# Mutating a minibinder against a Rubritalea YacP-like NYN domain-containing protein

Target sequence: MQSILIVDGHSAIFATEYLLQLHRDNPGMARTELHRELTRFQDTSSYAVVLVFDGKGHDRDQPLRGEEDIMVIYSKTGETADTVIERLAARFADKYQLVVASNDRMVLDCVSAFGATPSSIRSMWAMIDHY

Starting minibinder, 72 residues: MSEEEELELLDEAELAFALLIALREIKEKGGVDDPRIVRKLEFFLRKVSPEVVPESFRRRARRAIEEWRRSQ

Predicted complex (target, then binder):
């Protein structure tokens, strides 16, 4: 069964000290560094990675990095990254081994009810550091 | 329910997720050997807007379709 890590991009940036500092200086750089780290994880593991951002305040033409890029999904106007993540879990948690990384308790409770494995951002980095 | 009917129920983010899986399966198999996968990729390209999914995935999907067509 394919294992998939779904990452709440906002949680990851705001819960990770150096990414938060980059975000304060240049929000685009924080997103780029997060993307780079998650691409490295996908390249060195059996996981497929999905990174979810709120579509507001993001440049859609962000340059691609790495040999095999991770899937990045932007929410549309009228949606949030949280609702995207919850719908993905509702649709796919019975077909794949989903790990959802977020610090939003309501998001984690929702995806867990659908059968996904909830993870804090701290736990996500601990998992990634083993690869 | 048919695979096409199931795809019609998916929103753009769900289709993007499914596209990632299809492309990884193609890479694992060393190419496309099933016309049903090609129809899924064509469906994704029609339904998923460019603002939702990075262009690199769209290019990979198009490349896979073209390679399959050449092999026919």
């Amino acid at each position: 069964m394919q294992s998939i890590l779904i990452v709440d991009g906002h949680s990851a940036i705001f819960a990770t000290e150096y990414l938060l500092q980059l975000h304060r200086d240049n929000p685009g750089m924080a997103r780029t560094e997060l993307h780079r780290e998650l691409t490295r994880f996908q390249d060195t593991s059996s996981y497929a990675v999905v990174l979810v951002f709120d579509g507001k305040g993001h440049d859609r033409d962000q340059p691609l990095r790495g040999e095999e890029d991770i899937m990045v999904i932007y929410s549309k106007t009228g949606e949030t990254a949280d609702t995207v993540i919850e719908r993905l879990a509702a649709r796919f948690a019975d077909k794949y081994q989903l790990v959802v990384a977020s610090n939003d308790r309501m998001v984690l409770d929702c995806v867990s009810a659908f059968g996904a494995t909830p993870s804090s951002i701290r736990s996500m980095w601990a998992m990634i550091d083993h690869y | 329910m048919s695979e096409e009917e199931e795809l019609e129920l998916l929103d753009e983010a769900e289709l993007a997720f499914a596209l990632l899986i299809a492309l990884r399966e193609i890479k694992e198999k060393g190419g496309v050997d099933d016309p049903r996968i090609v129809r899924k990729l064509e469906f994704f390209l029609r339904k998923v807007s460019p603002e939702v999914v990075p262009e690199s995935f769209r290019r990979r999907a198009r490349r896979a379709i073209e390679e399959w067509r050449r092999s026919q």

The target was a YacP-like NYN domain-containing protein from Rubritalea, possibly just one domain of it. At the site, its strands presented Ile4, Ala48, Val50, Met71 and Ile73 beside a helix carrying Arg87, Leu88, Arg91 and Phe92. Target loops added Lys76, Tyr96 and the acidic stretch Glu67 to Asp69. The binder laid helix 2 across this surface, flanked by loops and helix 4.

All complexes here were modeled, and the binding outcomes were predicted from them rather than measured. Each step mutated the parent, meaning the best binder up to that point.

## Step 1: p.Asp11Asn/p.Leu20Val

With p.Asp11Asn/p.Leu20Val, the modeled complex seemed about as tightly bound, and the parent stayed. Asn11 gave up the salt bridge to target Arg87. The shorter Val20 still met target Met71 but no longer reached Ala48. Neither lost contact appeared essential.

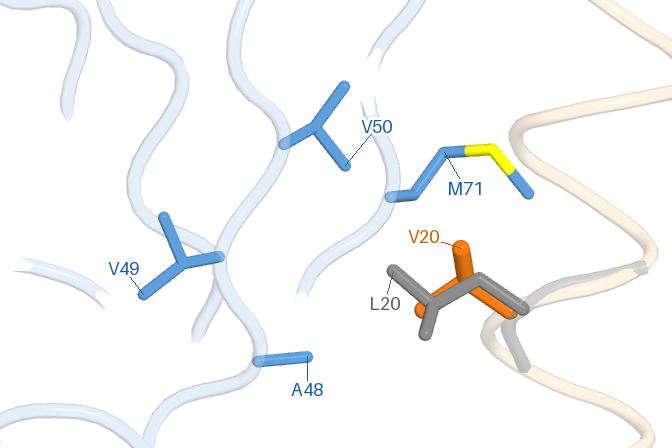
The p.Leu20Val site, with the old side chain gray, the new one orange, and target Ala48, Val49, Val50 and Met71 blue. Only one of the repeated predictions is pictured each time, with dashes for its possible hydrogen bonds; the text counts only contacts that most of the models share.

## Step 2: p.Leu7Glu/p.Leu15Ile/p.Ile65Val

The predicted interaction between the target and the p.Leu7Glu/p.Leu15Ile/p.Ile65Val variant suffered, so it was dropped. None of these positions touched the target consistently before or after, and salt bridges to target Arg91 and Glu67 actually appeared elsewhere. The contacts did not explain the decline.

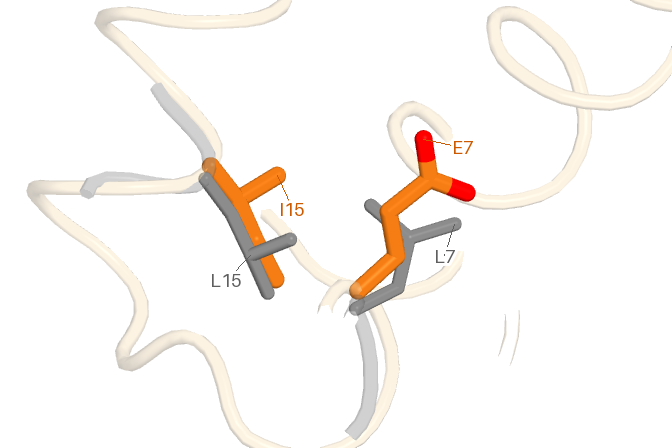
The p.Leu7Glu/p.Leu15Ile sites, with no target residue near enough to draw.

## Step 3: p.Glu14Leu/p.Phe17Tyr/p.Arg60Tyr

When the binder took on p.Glu14Leu/p.Phe17Tyr/p.Arg60Tyr, its expected engagement was severely impaired, and the parent stayed. Glu14 had formed a salt bridge with target Arg91, while binder Arg60 had only grazed the acidic loop. Phe17 had filled a pocket lined by target Ile4, Val50, Leu88, Phe92, Tyr96 and Leu98. The variant could not be placed reliably, so its contacts were unknown. Burying a hydroxyl in that greasy pocket was one plausible cost.

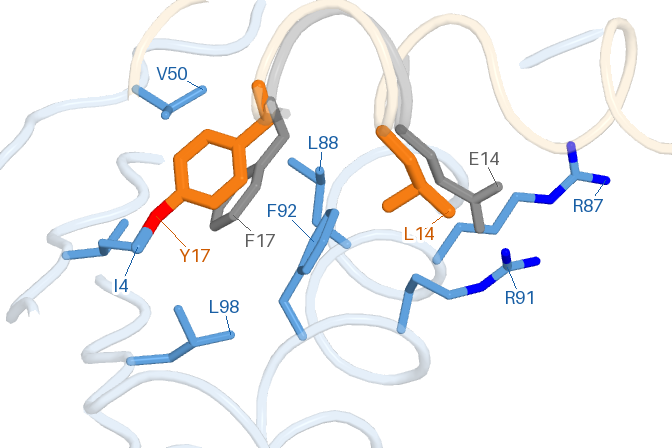
The p.Glu14Leu/p.Phe17Tyr sites with target Ile4, Val50, Leu88, Arg91 and Phe92.

## Step 4: p.Phe17Leu/p.Lys27Ser/p.Pro54Val

In this model, p.Phe17Leu/p.Lys27Ser/p.Pro54Val appeared to leave binding no better or worse, and it was not kept. Leu17 retained target Val50, Leu88 and Phe92 while losing the rest of the pocket, suggesting that an aromatic ring was optional. Val54 lay against target Glu68 instead of Val72, and position 27 had no lasting contact either way.

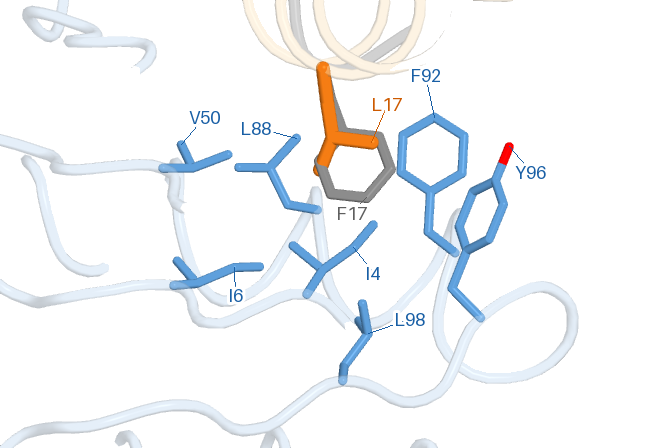
The p.Phe17Leu site among target Ile4, Val50, Leu88, Phe92 and Tyr96.

## Step 5: p.Arg24Ala/p.Phe57Val

The binder with p.Arg24Ala/p.Phe57Val was expected to bind less avidly than the parent and was discarded. Arg24 had rested on target Ala48, and Phe57 had covered target Asp69, Ile70 and Met71. Their smaller replacements only skimmed those surfaces, and binder Val52 lost its backbone hydrogen bond to target Tyr74. Reduced coverage probably mattered, though neither mutation was tested alone.

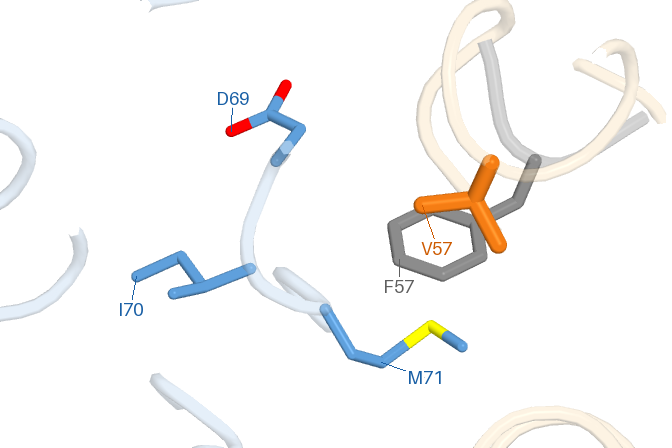
The p.Phe57Val site beside target Asp69, Ile70 and Met71.

## Step 6: p.Leu20Lys/p.Arg24Ala/p.Pro54Ile

Here p.Leu20Lys/p.Arg24Ala/p.Pro54Ile sharply lowered predicted binding, and the parent stayed. Lys20 kept leucine's contacts with target Ala48 and Met71 and added hydrogen bonds to target Gln42 and the Asp69 backbone. However, Ala24 hardly reached the target, Ile54 left target Val72, and the binder shifted. The new bonds may not have repaid the lost packing and the cost of putting a charge on a nonpolar patch.

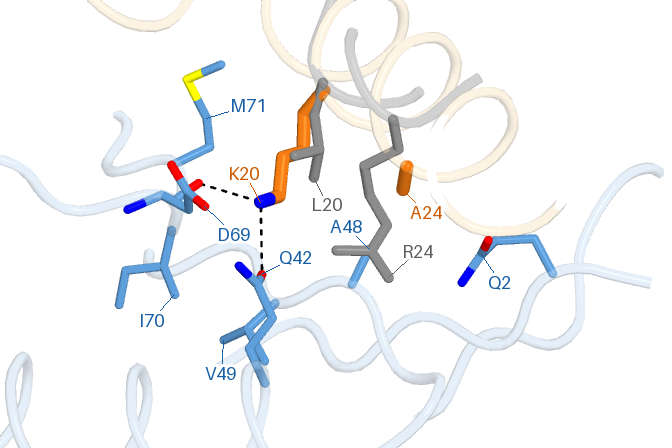
The p.Leu20Lys/p.Arg24Ala sites with target Gln2, Gln42, Ala48, Asp69 and Met71.

## Step 7: p.Phe17Met/p.Leu19Arg/p.Arg24Gln

With p.Phe17Met/p.Leu19Arg/p.Arg24Gln, the modeled complex seemed far more loosely bound, and the set was dropped. Met17 reached target Ile6 but lost Tyr96 and Leu98. Arg19, like leucine, only brushed target Met71, and Gln24 added a hydrogen bond to the target's Tyr47 backbone. The binder moved, and its Val52 and Val53 lost their contacts. Flexible methionine may have located the helix less well than phenylalanine, but its effect was not isolated.

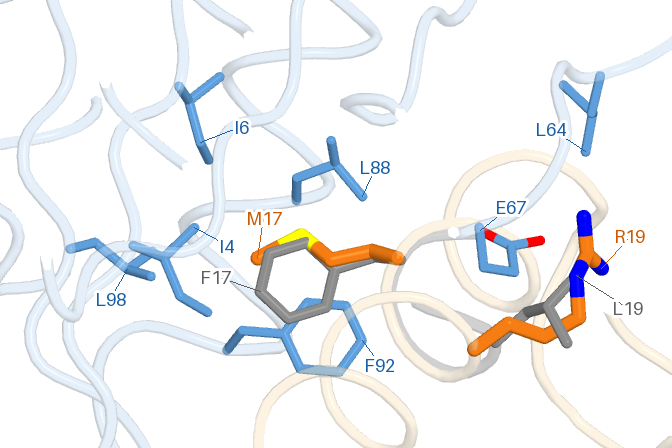
The p.Phe17Met/p.Leu19Arg sites with target Ile4, Ile6, Glu67, Leu88 and Phe92.

## Step 8: p.Glu12Gln/p.Phe57Met

The computed interaction between the target and the p.Glu12Gln/p.Phe57Met variant suffered, leaving the parent in place. Neutral Gln12 still lay against target Lys76 but could not form the salt bridge. Met57 kept target Ile70 and Met71 while losing Asp69. Either the missing charge or the missing broad ring could have been responsible.

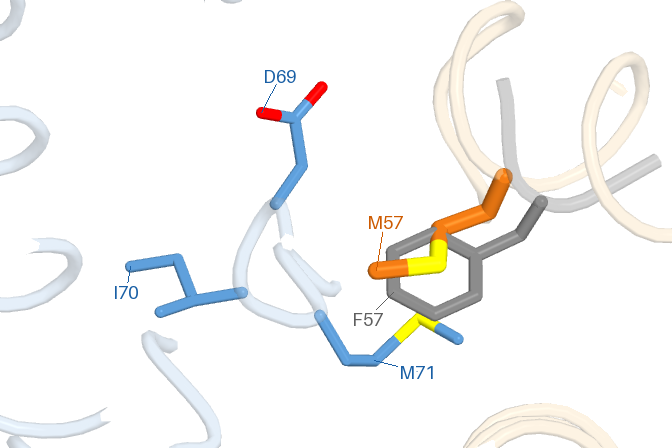
The p.Phe57Met site beside target Asp69, Ile70 and Met71.

## Step 9: p.Leu9Glu/p.Ala16Gly/p.Phe17Tyr

Once the binder took on p.Leu9Glu/p.Ala16Gly/p.Phe17Tyr, its predicted engagement was greatly impaired, and the set was rejected. Glu9 gained a hydrogen bond from its backbone to target Arg91. Gly16 lacked the methyl that had sat against target Met71 and Ile73, and glycine also tends to destabilize helices. Tyr17 kept all of phenylalanine's pocket contacts, yet this was its second appearance in a large decline, consistent with a penalty for burying its hydroxyl.

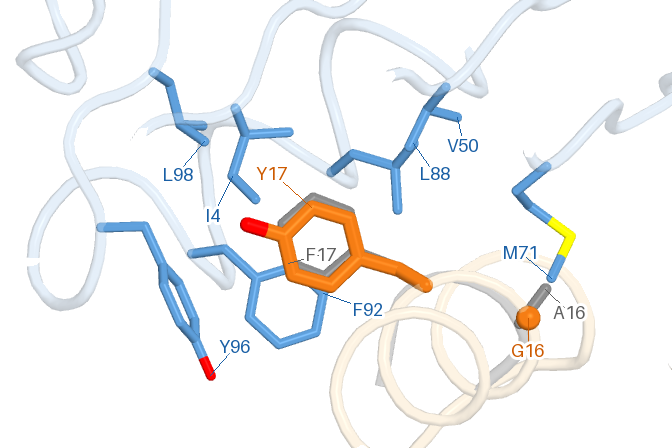
The p.Ala16Gly/p.Phe17Tyr sites with target Ile4, Val50, Met71, Leu88 and Phe92.

## Step 10: p.Glu12Asp/p.Glu14Gln

In this model, p.Glu12Asp/p.Glu14Gln appeared to leave the binder better at binding, and the variant became the parent. Asp12 preserved the salt bridge to target Lys76 with a shorter side chain. Gln14 stayed against target Arg91 and Phe92, exchanging the Arg91 salt bridge for a hydrogen bond to the target's Arg87 backbone. An amide can donate that bond whereas a carboxylate cannot, which may have helped. Binder Val52 lost its backbone bond to target Tyr74, so that bond looked dispensable.

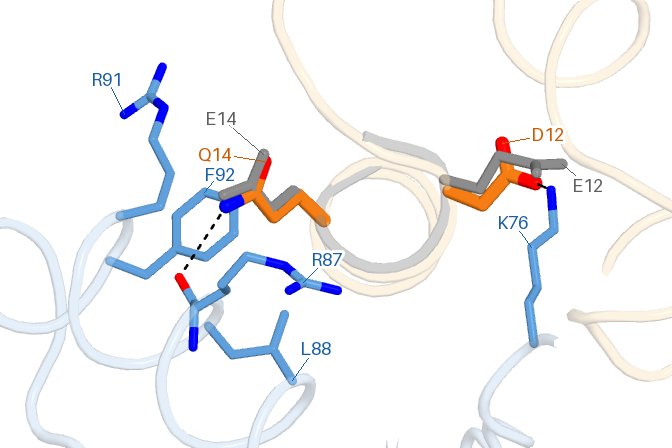
The p.Glu12Asp/p.Glu14Gln sites with target Lys76, Arg87, Leu88, Arg91 and Phe92.

## Step 11: p.Ala16Lys/p.Ile21Phe/p.Lys27Tyr

The binder with p.Ala16Lys/p.Ile21Phe/p.Lys27Tyr was expected to bind far less avidly than the parent, which was retained. In that parent, Ala16 sat against target Met71 and Ile73, Ile21 met target Ile4 and Tyr96, and Lys27 paired with target Glu68. No dependable arrangement emerged for the variant. Crowding at positions 16 and 21 was a plausible cause, as was losing the charge at 27.

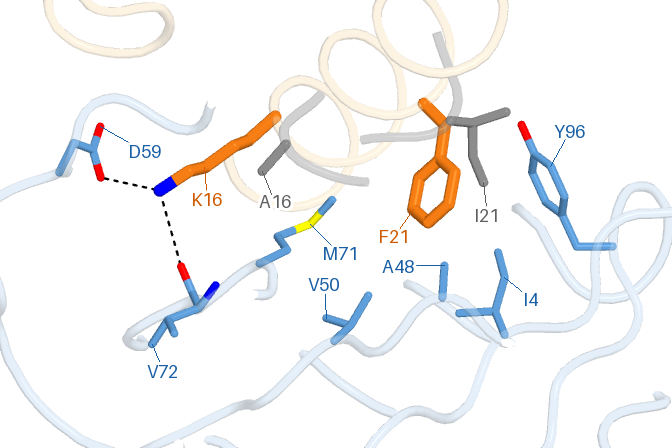
The p.Ala16Lys/p.Ile21Phe sites with target Ile4, Ala48, Val50, Met71 and Tyr96.

## Step 12: p.Glu6Asp/p.Phe17Leu/p.Leu20Asn

Here p.Glu6Asp/p.Phe17Leu/p.Leu20Asn lowered predicted binding and was not kept. Asp6 maintained a salt bridge to target Arg91, and Leu17 held much of the pocket. Asn20 kept target Met71 but lost Ala48. Since Leu17 had been tolerated earlier, and Val20 had lost the same contact without evident cost, suspicion fell on asparagine's polarity.

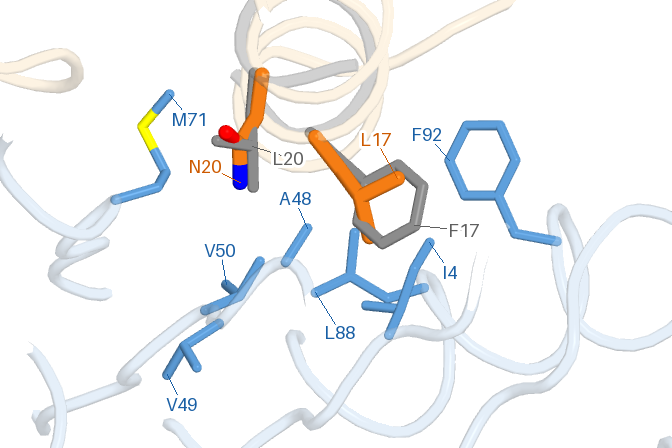
The p.Phe17Leu/p.Leu20Asn sites with target Ile4, Ala48, Val50, Met71, Leu88 and Phe92.

## Step 13: p.Leu9Lys/p.Leu20Met/p.Ser49Pro

With p.Leu9Lys/p.Leu20Met/p.Ser49Pro, the modeled complex seemed more tightly bound, and all three were carried forward. Met20 kept target Ala48 and Met71 and extended to Val50, as suited a long nonpolar side chain on this hydrophobic sheet. Lys9 and Pro49 made no persistent target contact. Met20 thus offered the most direct explanation, although proline might also have stiffened its loop.

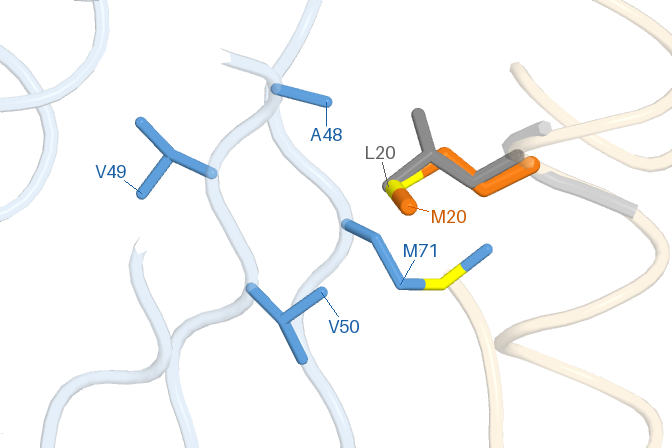
The p.Leu20Met site with target Ala48, Val49, Val50 and Met71.

## Step 14: p.Val48Leu/p.Val52Ala/p.Val53Ala

The predicted interaction between the target and the p.Val48Leu/p.Val52Ala/p.Val53Ala variant benefited, making it the parent. Binder position 48 stayed off the interface, and position 52 remained marginal. Ala53 kept target Met71 but lost a backbone hydrogen bond to target Arg60. No new contact accounted for the gain, though smaller side chains may have let the loop settle more easily.

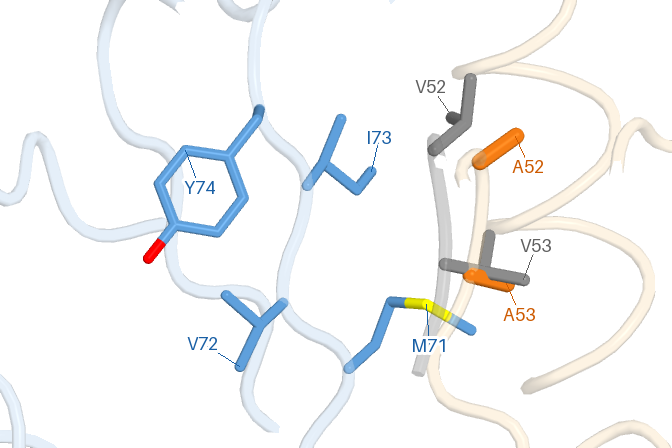
The p.Val52Ala/p.Val53Ala sites beside target Met71, Val72, Ile73 and Tyr74.

## Step 15: p.Gln14Asp/p.Phe17Met/p.Pro54Glu

When the binder took on p.Gln14Asp/p.Phe17Met/p.Pro54Glu, its expected engagement was badly impaired, and the parent stayed. Asp14 traded the bond to the target's Arg87 backbone for a salt bridge with Arg91. Glu54 paired with target Arg65 but gave up proline's contacts with Met71 and Val72. Met17 gained target Ile6 while losing Val50 and Tyr96, and binder Asp11 came near the like-charged target Glu79. The new salt bridges apparently could not offset these costs.

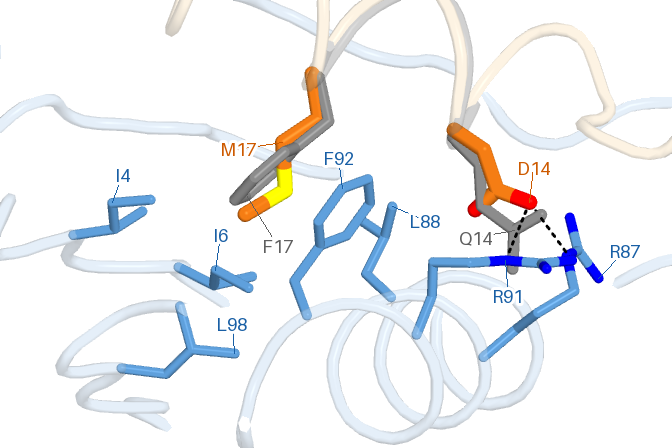
The p.Gln14Asp/p.Phe17Met sites with target Ile4, Ile6, Arg87, Leu88, Arg91 and Phe92.

## Step 16: p.Glu6Gln/p.Ala52Met/p.Ala53Trp

In this model, p.Glu6Gln/p.Ala52Met/p.Ala53Trp appeared to leave the binder worse at binding, so it was dropped. Position 6 only grazed target Arg91 either way. Met52 reached target Lys76, but Trp53 merely met target Met71, as alanine had. Binder Arg60 also lost its hold on target Glu67, suggesting that a bulkier loop disturbed neighboring helix 4.

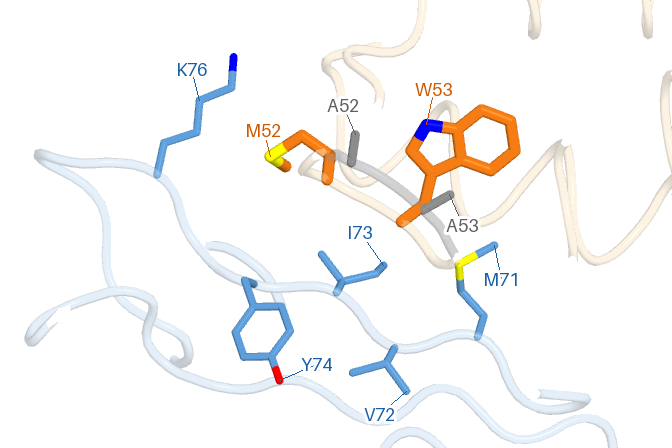
The p.Ala52Met/p.Ala53Trp sites with target Met71, Val72, Ile73, Tyr74 and Lys76.

## Step 17: p.Phe17Leu/p.Ile21Met

Here p.Phe17Leu/p.Ile21Met kept predicted binding roughly steady, and the parent stayed. Leu17 held target Ile4, Val50, Leu88 and Phe92 but lost Tyr96. Met21 still touched target Ile4 and Tyr96 and added Gln2. Binder Lys27 and Arg60 lost bonds to the target's acidic loop with no clear net cost. Leucine again looked like a workable pocket residue.

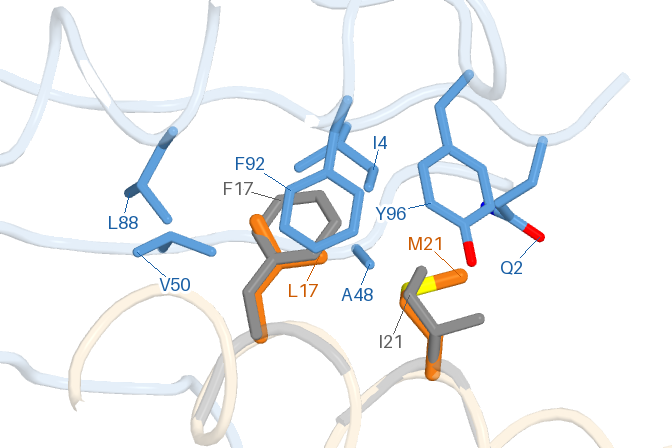
The p.Phe17Leu/p.Ile21Met sites with target Gln2, Ile4, Val50, Leu88, Phe92 and Tyr96.

## The resulting design

The best design came from step 14 and was predicted to bind far better than the start. It carried p.Leu9Lys/p.Glu12Asp/p.Glu14Gln/p.Leu20Met/p.Val48Leu/p.Ser49Pro/p.Val52Ala/p.Val53Ala.

Final sequence: MSEEEELEKLDDAQLAFALMIALREIKEKGGVDDPRIVRKLEFFLRKLPPEAAPESFRRRARRAIEEWRRSQ

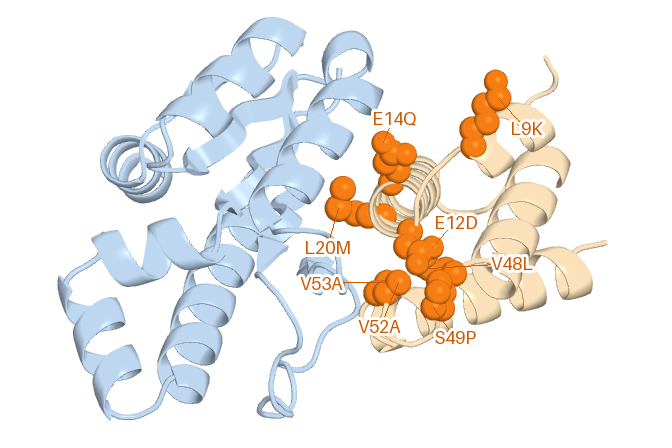
The whole final complex, with the target pale blue, the binder pale orange and the side chains that differ from the start as orange spheres.

## What this target wants from a binder

The predictions favored a nonpolar face on binder helix 2: Phe17 (or leucine) in the pocket around target Val50, Leu88 and Phe92, Met20 across target Ala48, Val50 and Met71, and Ala16 and Ile21 alongside. At the polar rim, they favored an acid at 12 facing target Lys76 and glutamine at 14 reaching the target's Arg87 backbone. Small residues suited binder positions 52 and 53, while Phe57 covered target Asp69 to Met71. In the final model, binder Arg24, Lys27, Arg60 and Arg63 met target Glu67 or Glu68.

Because mutations always came in groups, these individual preferences remained inferences. On that basis, the predictions argued against tyrosine or methionine at binder position 17, glycine or lysine at 16, polar residues at 20, bulk at 52 and 53, trimming Arg24 or Phe57, and giving up nonpolar packing to gain a salt bridge.